The binder covers a surface of ribosomal protein S18-alanine N-acetyltransferase, from Methanobacteriales, that runs from a hydrophobic patch between helix and strands, past a tryptophan, to loops bearing tyrosines and acidic residues.

Target: MIIREFKPQDLKRVLEIEKASFRDPYPANLLRDIYNLGAGFLVAQEDGKVVGFIIFWIRFEDEGHIISLAVDKDYRRRGVGRELVRMTISIFEKFHIKNIKLEVRAENRVAISFYRSLGFREEKIIRDYYEDGEDAVVMTMDISEPGVKRRSAGADQLRSSLNQEES

Starting minibinder, 79 residues: FSEILQNFMGNLVKKAKYEDLEAQKKFLKKLETKVKSYEEKLAGAGPSAESIKNRHFLELLQEAVKQVKKYVKESEEAQ

This is the structural model for those sequences.
């Protein structure tokens, strides 16, 4: 498995993973804008094809923000999502980011468990965050301590729910 | 990692801190133009999956605008 920066030729494959994974997939033009405006955009490649991706950004006050993570369903439970997040943490550490934030649907217990296994904690709830009225759980991770911020966790927390909250 | 750093927006916004005032204003205008584009897109859209994604990106753009405005102000005060 290789983790590398997204390239424009990956767009078709990333869109396939998006559409299979989410009720609200990113449209192609938005993904292109995200890339062109310099958001972090990594892909995981295995067997010569893209099997997962992560999109992230540095927010105001030097806070890292993970805005999307998806893994092809046929490649789940192989640590792909975990390695994508670990690389992202590494990048944030290189930019001296001390805190990482993300939002997940409150009913997505498997995604919450996955991020908890990586060292994220639930911080607060934002009501009616999603279009259908579902609440978001804001999760955060303190990465100010170099080298000992990540834990090895069970391999199965990345199952279906990271990408497929309501499917 | 160096290739990843070339396109990362967090890096671009931090880099703007150290640019001269004219470069900062040019970058700010580019960001504000994109903000306006997404605001117009959302104004004509009903609630939908695409609207949520566009809103999240608009929030990211608005955060970038806020930060670059801070850099412009600091550069003007240093003159």
């Amino acid at each position: 498995m290789i983790i590398r920066e997204f390239k424009p030729q990956d767009l078709k494959r990333v869109l396939e993973i998006e559409k299979a994974s989410f009720r609200d997939p990113y449209p192609a033009n938005l993904l292109r804008d995200i890339y062109n405006l310099g958001a972090g955009f990594l892909v995981a490649q295995e067997d010569g094809k893209v099997v997962g991706f992560i999109i992230f950004w540095i927010r105001f006050e030097d806070e890292g923000h993970i805005i999307s993570l998806a893994v092809d369903k046929d490649y789940r439970r192989r640590g792909v999502g975990r390695e994508l997040v670990r690389m992202t943490i590494s990048i944030f550490e290189k930019f001296h980011i001390k805190n990482i934030k993300l939002e997940v649907r409150a009913e997505n217990r498997v995604a919450i468990s996955f991020y908890r296994s990586l060292g994220f904690r639930e911080e607060k709830i934002i009501r009616d965050y999603y279009e259908d009225g579902e609440d978001a759980v804001v999760m955060t991770m303190d990465i100010s301590e170099p080298g000992v911020k990540r834990r090895s966790a069970g391999a199965d927390q990345l199952r279906s729910s990271l990408n497929q909250e309501e499917s | 990692f160096s290739e990843i750093l070339q396109n990362f927006m967090g890096n671009l916004v931090k880099k703007a801190k150290y640019e001269d005032l004219e470069a900062q204003k040019k970058f700010l205008k580019k960001l504000e133009t994109k903000v306006k584009s997404y605001e117009e897109k959302l104004a004509g859209a009903g609630p939908s999956a695409e609207s949520i994604k566009n809103r999240h990106f608009l929030e990211l753009l608005q955060e970038a605008v806020k930060q670059v405005k801070k850099y412009v102000k600091e550069s003007e005060e240093a003159q």

All structures and binding effects here are model predictions, so experiments might show something different. Each mutant alters the running best and is compared with it.

## Mutant 1

Problem: What do F8I, K14F, L60M and E63D do?

Solution: They come out ahead in the prediction and are kept. Binder Asp63 gains a salt bridge to target Arg59 and hydrogen bonds to Trp57 and the Phe60 backbone. Binder Phe14 settles against target Phe95, binder Met60 trades target Arg59 for Ile34, and binder Ile8 covers less than phenylalanine. The polar bonds may contribute, but no mutation is isolated.

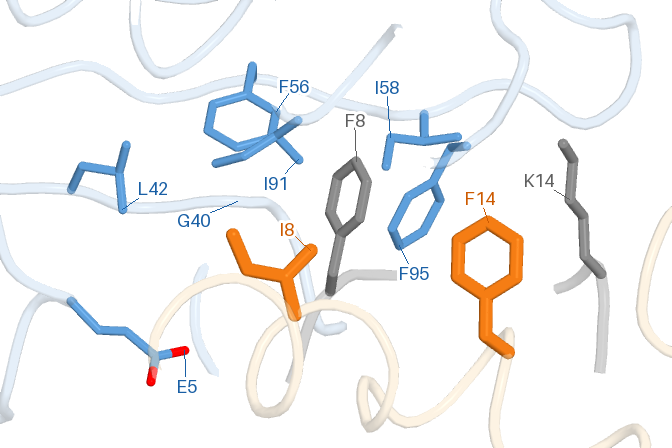
F8I and K14F near target Phe56, Ile91 and Phe95, with old side chains gray, new ones orange and target residues blue. Each close-up shows one of several predicted models, with close polar atoms joined by dashes; the description keeps to bonds found in a majority of the models.

## Mutant 2

Problem: How do F14Y and K53E fare?

Solution: Predicted binding is weaker, and both are dropped. The binder's Lys53 salt bridge and hydrogen bond to target Asp24 give way to two neighboring negative charges, a likely penalty. Binder residue 14 also moves from target Phe95 to Ile58.

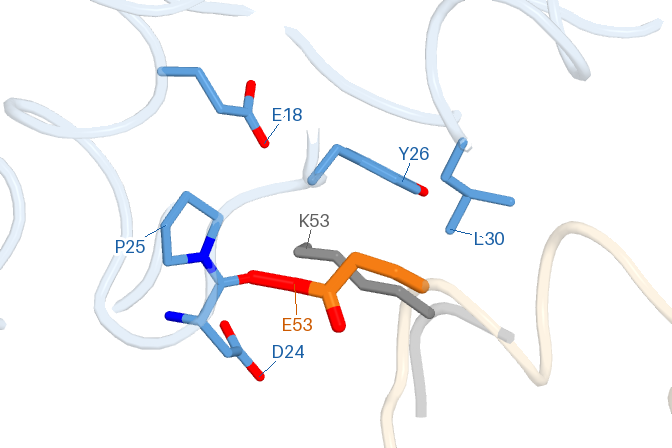
K53E near target Asp24, Pro25 and Tyr26.

## Mutant 3

Problem: What follows from I8M, A49K and K70A?

Solution: The ranking is about level, so the running best stays. Binder Met8 keeps target Phe56 but exchanges Ile91 and Phe95 for Gly40. Binder Lys49 only grazes target Glu131, and K70A removes a marginal contact.

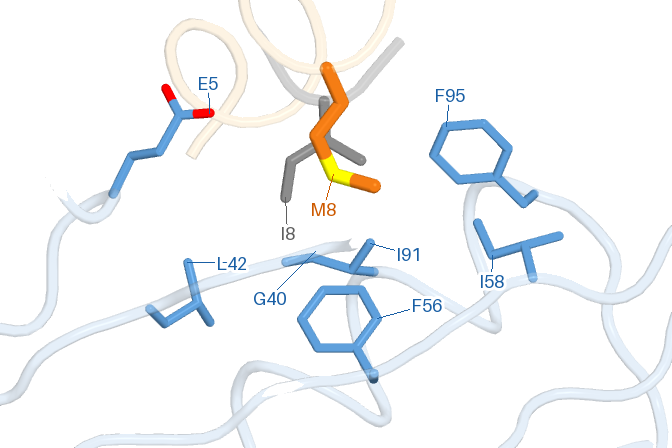
I8M among target Gly40, Phe56, Ile91 and Phe95.

## Mutant 4

Problem: What about F1S with A49S?

Solution: The pair ranks about the same and is not kept. Binder Phe1 lies across target Met87, Ser90, Ile91 and Lys94, whereas serine hardly reaches Met87, suggesting the ring is dispensable. Binder Ser49 retains packing with target Asp24 but not Glu131.

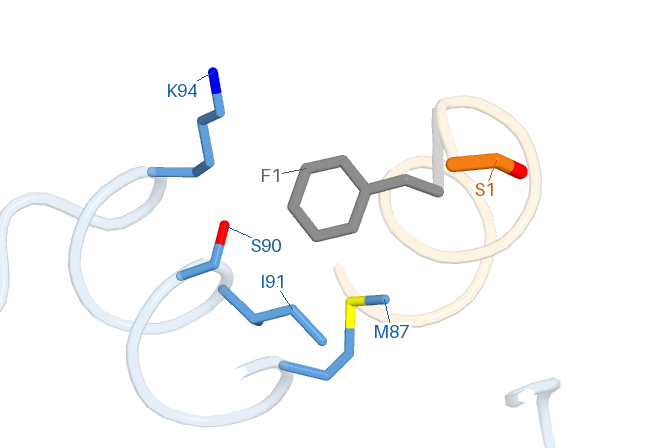
F1S beside target Met87, Ser90, Ile91 and Lys94.

## Mutant 5

Problem: Where do F27M and E59D leave the design?

Solution: It is superior by the score and becomes the running best. Neither position steadily touches the target before or after, so direct contacts do not explain this. Elsewhere, binder Met60 reaches target Leu37 and binder Lys70 pairs with target Glu61.

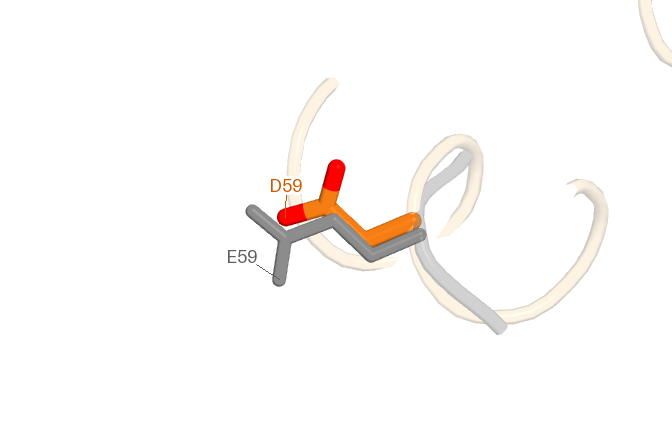
E59D, with no target residue close enough to draw.

## Mutant 6

Problem: How do E50V, I52L and H56I compare?

Solution: Together they are expected to help, and carry forward. Binder Leu52 lies against target Tyr129 and Tyr130, while binder residue 56 swaps a hydrogen bond to target Tyr129 for nonpolar contact with Ile67. Binder Val50 makes little contact, and binder Asp59 gains a salt bridge to target Arg59. Better hydrophobic fit is one plausible reason.

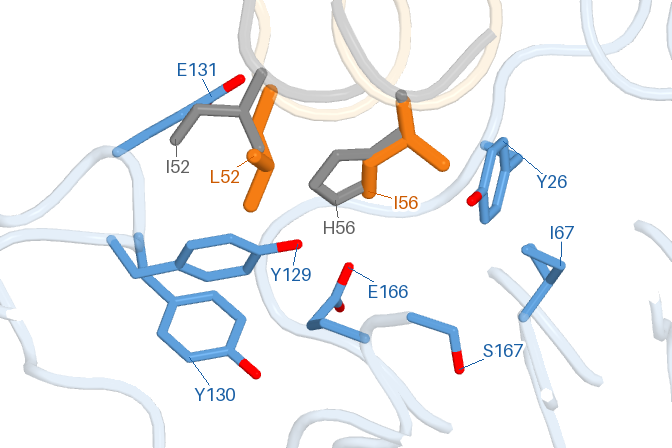
I52L and H56I near target Ile67, Tyr129 and Tyr130.

## Mutant 7

Problem: What happens with N11S and L12G?

Solution: The mutant ranks better and is adopted. Both binder loop residues largely release their contacts, with target Gly38 and Leu37 respectively, but binder Val13 gains a backbone-to-backbone hydrogen bond with target Leu37. A more flexible loop may let the main chains meet.

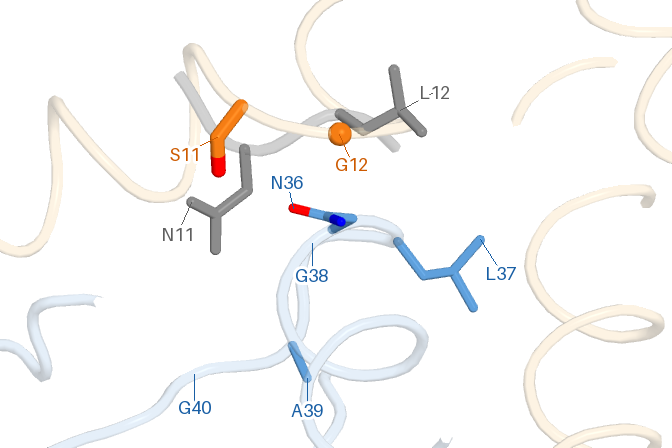
N11S and L12G beside target Asn36, Leu37 and Gly38.

## Mutant 8

Problem: What do V13P, L52E, F57Q and L61K bring?

Solution: Predicted binding is far weaker, and none is kept. Binder Pro13 lacks the amide hydrogen for the backbone bond to target Leu37. Binder Glu52 puts negative charge near target Asp24, and F57Q gives up packing against target Asp33, Ile34 and Leu37. New polar contacts, including a salt bridge from binder Lys61 to target Asp33, apparently cannot compensate.

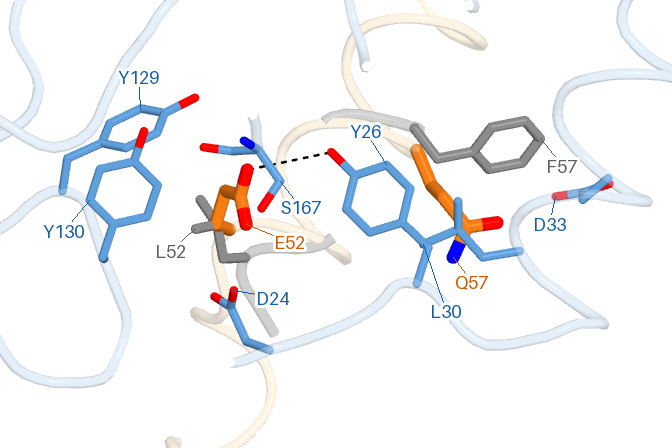
L52E and F57Q near target Asp24, Tyr26, Leu30 and Tyr129.

## Mutant 9

Problem: How does the design respond to N7H and K66I?

Solution: The prediction hardly moves, and the running best stands. Binder His7 stays on target Glu5 and adds hydrogen bonds to Tyr35, while binder residue 66 touches target Phe60 either way. Extra bonds need not improve a ranking.

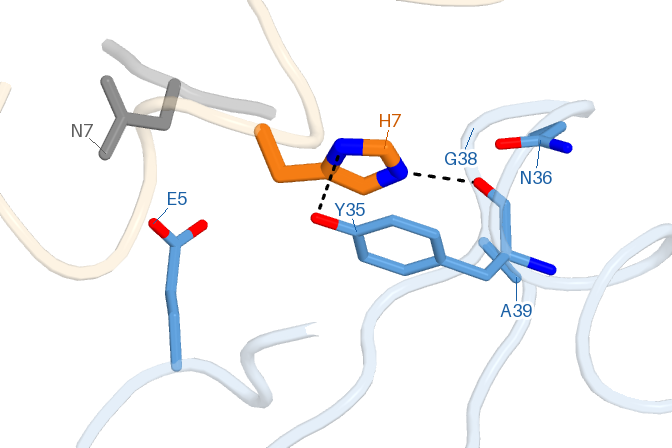
N7H near target Glu5 and Tyr35.

## Mutant 10

Problem: What is the effect of F1H and K70E?

Solution: They roughly tie with the running best and are set aside. Binder His1 keeps only target Met87, again suggesting that phenylalanine's broader contact matters little. Binder residue 70 rests on target Phe60 with either charge.

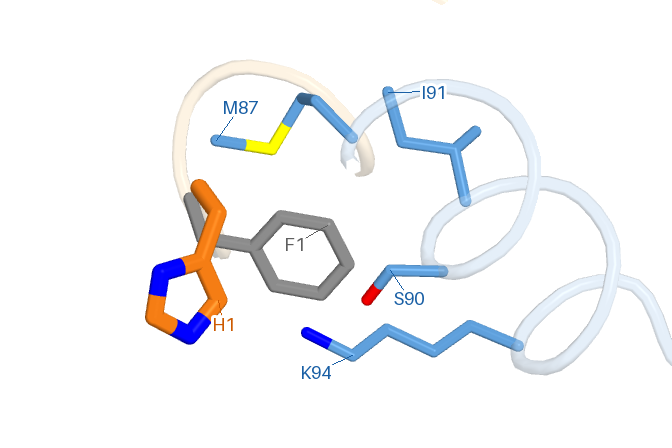
F1H beside target Met87, Ile91 and Lys94.

## Mutant 11

Problem: How does F1S fare alongside L5V?

Solution: This pair comes out ahead in the prediction and is retained. Binder Ser1 replaces ring packing with a hydrogen bond to target Lys94. Binder Val5 keeps leucine's target partners, Ile91, Lys94 and Phe95, and binder Ile4 gains target Ile91. Since F1S with A49S ties on an earlier background, serine alone cannot be credited.

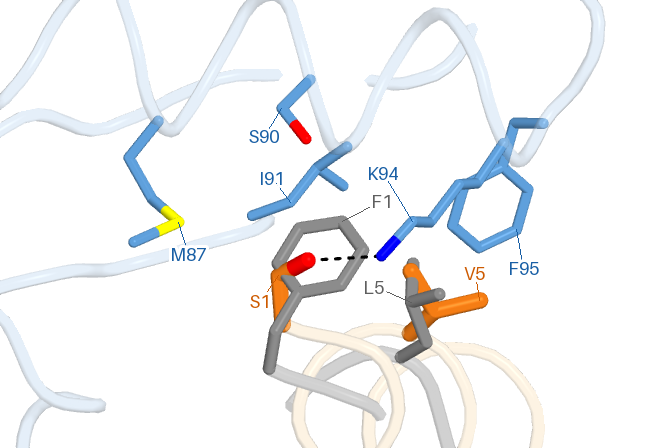
F1S and L5V near target Ile91, Lys94 and Phe95.

## Mutant 12

Problem: What comes of S1T, I8L and G12W?

Solution: They are expected to hurt and are discarded. Binder Thr1 loses the hydrogen bond to target Lys94, while binder Leu8 keeps isoleucine's partners. Binder Trp12 meets target Leu37, but binder Phe14 leaves target Gly38 and Trp57, perhaps because the added bulk reshapes the loop.

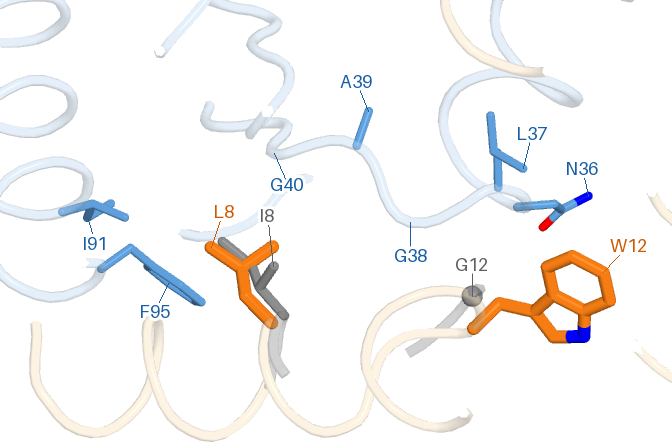
I8L and G12W near target Leu37, Gly38 and Phe95.

## Mutant 13

Problem: Where do N7W and E32K rank?

Solution: They rank worse, leaving the running best unchanged. Binder Trp7 touches target Glu5 and Tyr35 but loses asparagine's hydrogen bond to Glu5. Histidine keeps a bond there and ties, so that loss may matter. Binder residue 32 stays off the interface, while binder Asp63 loses its salt bridge.

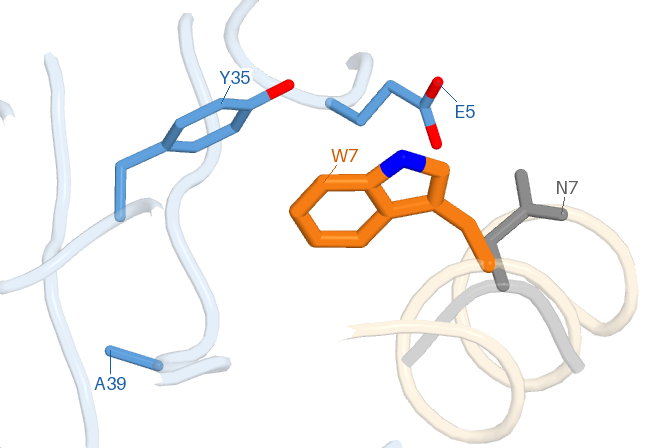
N7W beside target Glu5 and Tyr35.

## Mutant 14

Problem: What results from F14W and K53R?

Solution: Predicted binding is about unchanged, and neither is adopted. Binder Trp14 adds contact with target Ile58 and a hydrogen bond to the Gly38 backbone. Binder Arg53 still bonds to the backbone of target Asp24 but loses the salt bridge. Gain and loss may cancel.

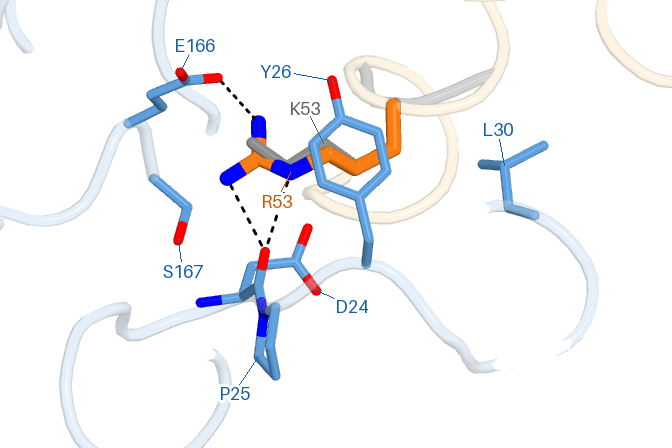
K53R near target Asp24 and Tyr26.

## Mutant 15

Problem: How do I4A and N54S perform?

Solution: The mutant is inferior by the score and is dropped. Binder Ala4 keeps target Glu5 but cannot reach Leu42 or Ile91, and binder residue 54 only brushes target Leu30 in either form. Lost hydrophobic packing is a likely cause, though binder Asp63 also loses its salt bridge.

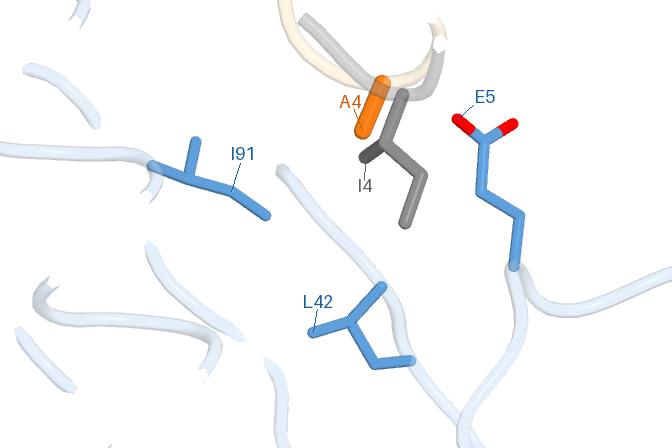
I4A near target Glu5, Leu42 and Ile91.

## Mutant 16

Problem: What happens with I4Q, I56L and A64G?

Solution: They come out far behind in the prediction and are rejected. The binder shifts on the target, its polar Gln4 leaving target Glu5, Leu42 and Ile91 for Met87 and the Ile3 backbone. Binder Leu56 touches target Tyr129 instead of Ile67, and binder Gly64 nearly loses target Trp57. Several hydrophobic anchors seem to loosen together.

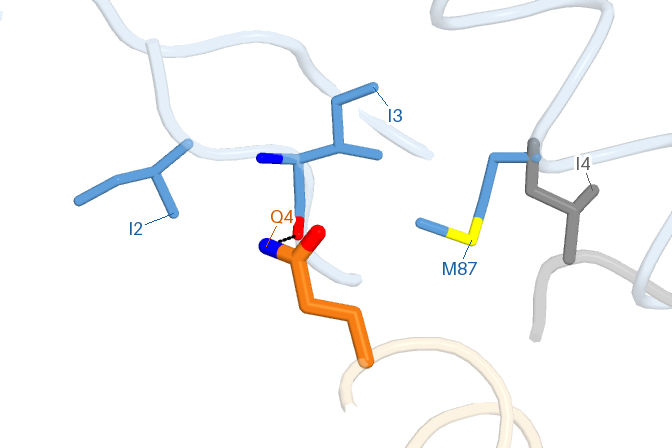
I4Q near target Ile2, Ile3 and Met87, with the old binder laid onto the new pose.

## What the predictions favor

The overall best is mutant 11, which accumulates the mutations of mutants 1, 5, 6, 7 and 11. It ranks far better than the start, with a confidently predicted interface.

Final design: SSEIVQNIMGSGVFKAKYEDLEAQKKMLKKLETKVKSYEEKLAGAGPSAVSLKNRIFLDMLQDAVKQVKKYVKESEEAQ

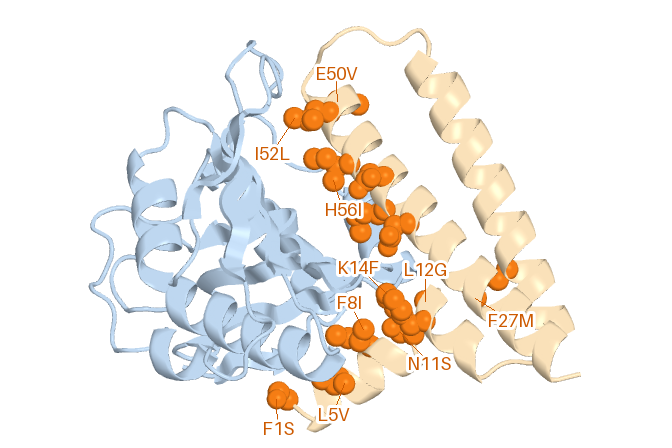
The final complex, with the target pale blue, the binder pale orange and side chains that differ from the start as orange spheres.

Because mutations come in groups, preferences at single positions are inferences. In the binder's first helix, the predictions favor aliphatic Ile4, Val5 and Ile8 against target Leu42, Phe56, Ile91 and Phe95, flanked by hydrogen bonds from binder Ser1 and Asn7. They also favor small residues at binder positions 11 and 12, a backbone donor at 13 and an aromatic ring at 14.

Along the binder's fourth helix, they favor hydrophobic Leu52, Ile56, Phe57, Met60, Leu61 and Ala64, covering target Tyr129, Ile67, Leu37 and Trp57. Complementary charges border this strip: binder Lys53 faces target Asp24, and binder Asp59 and Asp63 face target Arg59.

The predictions disfavor designs that put acids near target Asp24, shrink binder position 4, make positions 4 or 57 polar, or place tryptophan at 7 or 12 or proline at 13.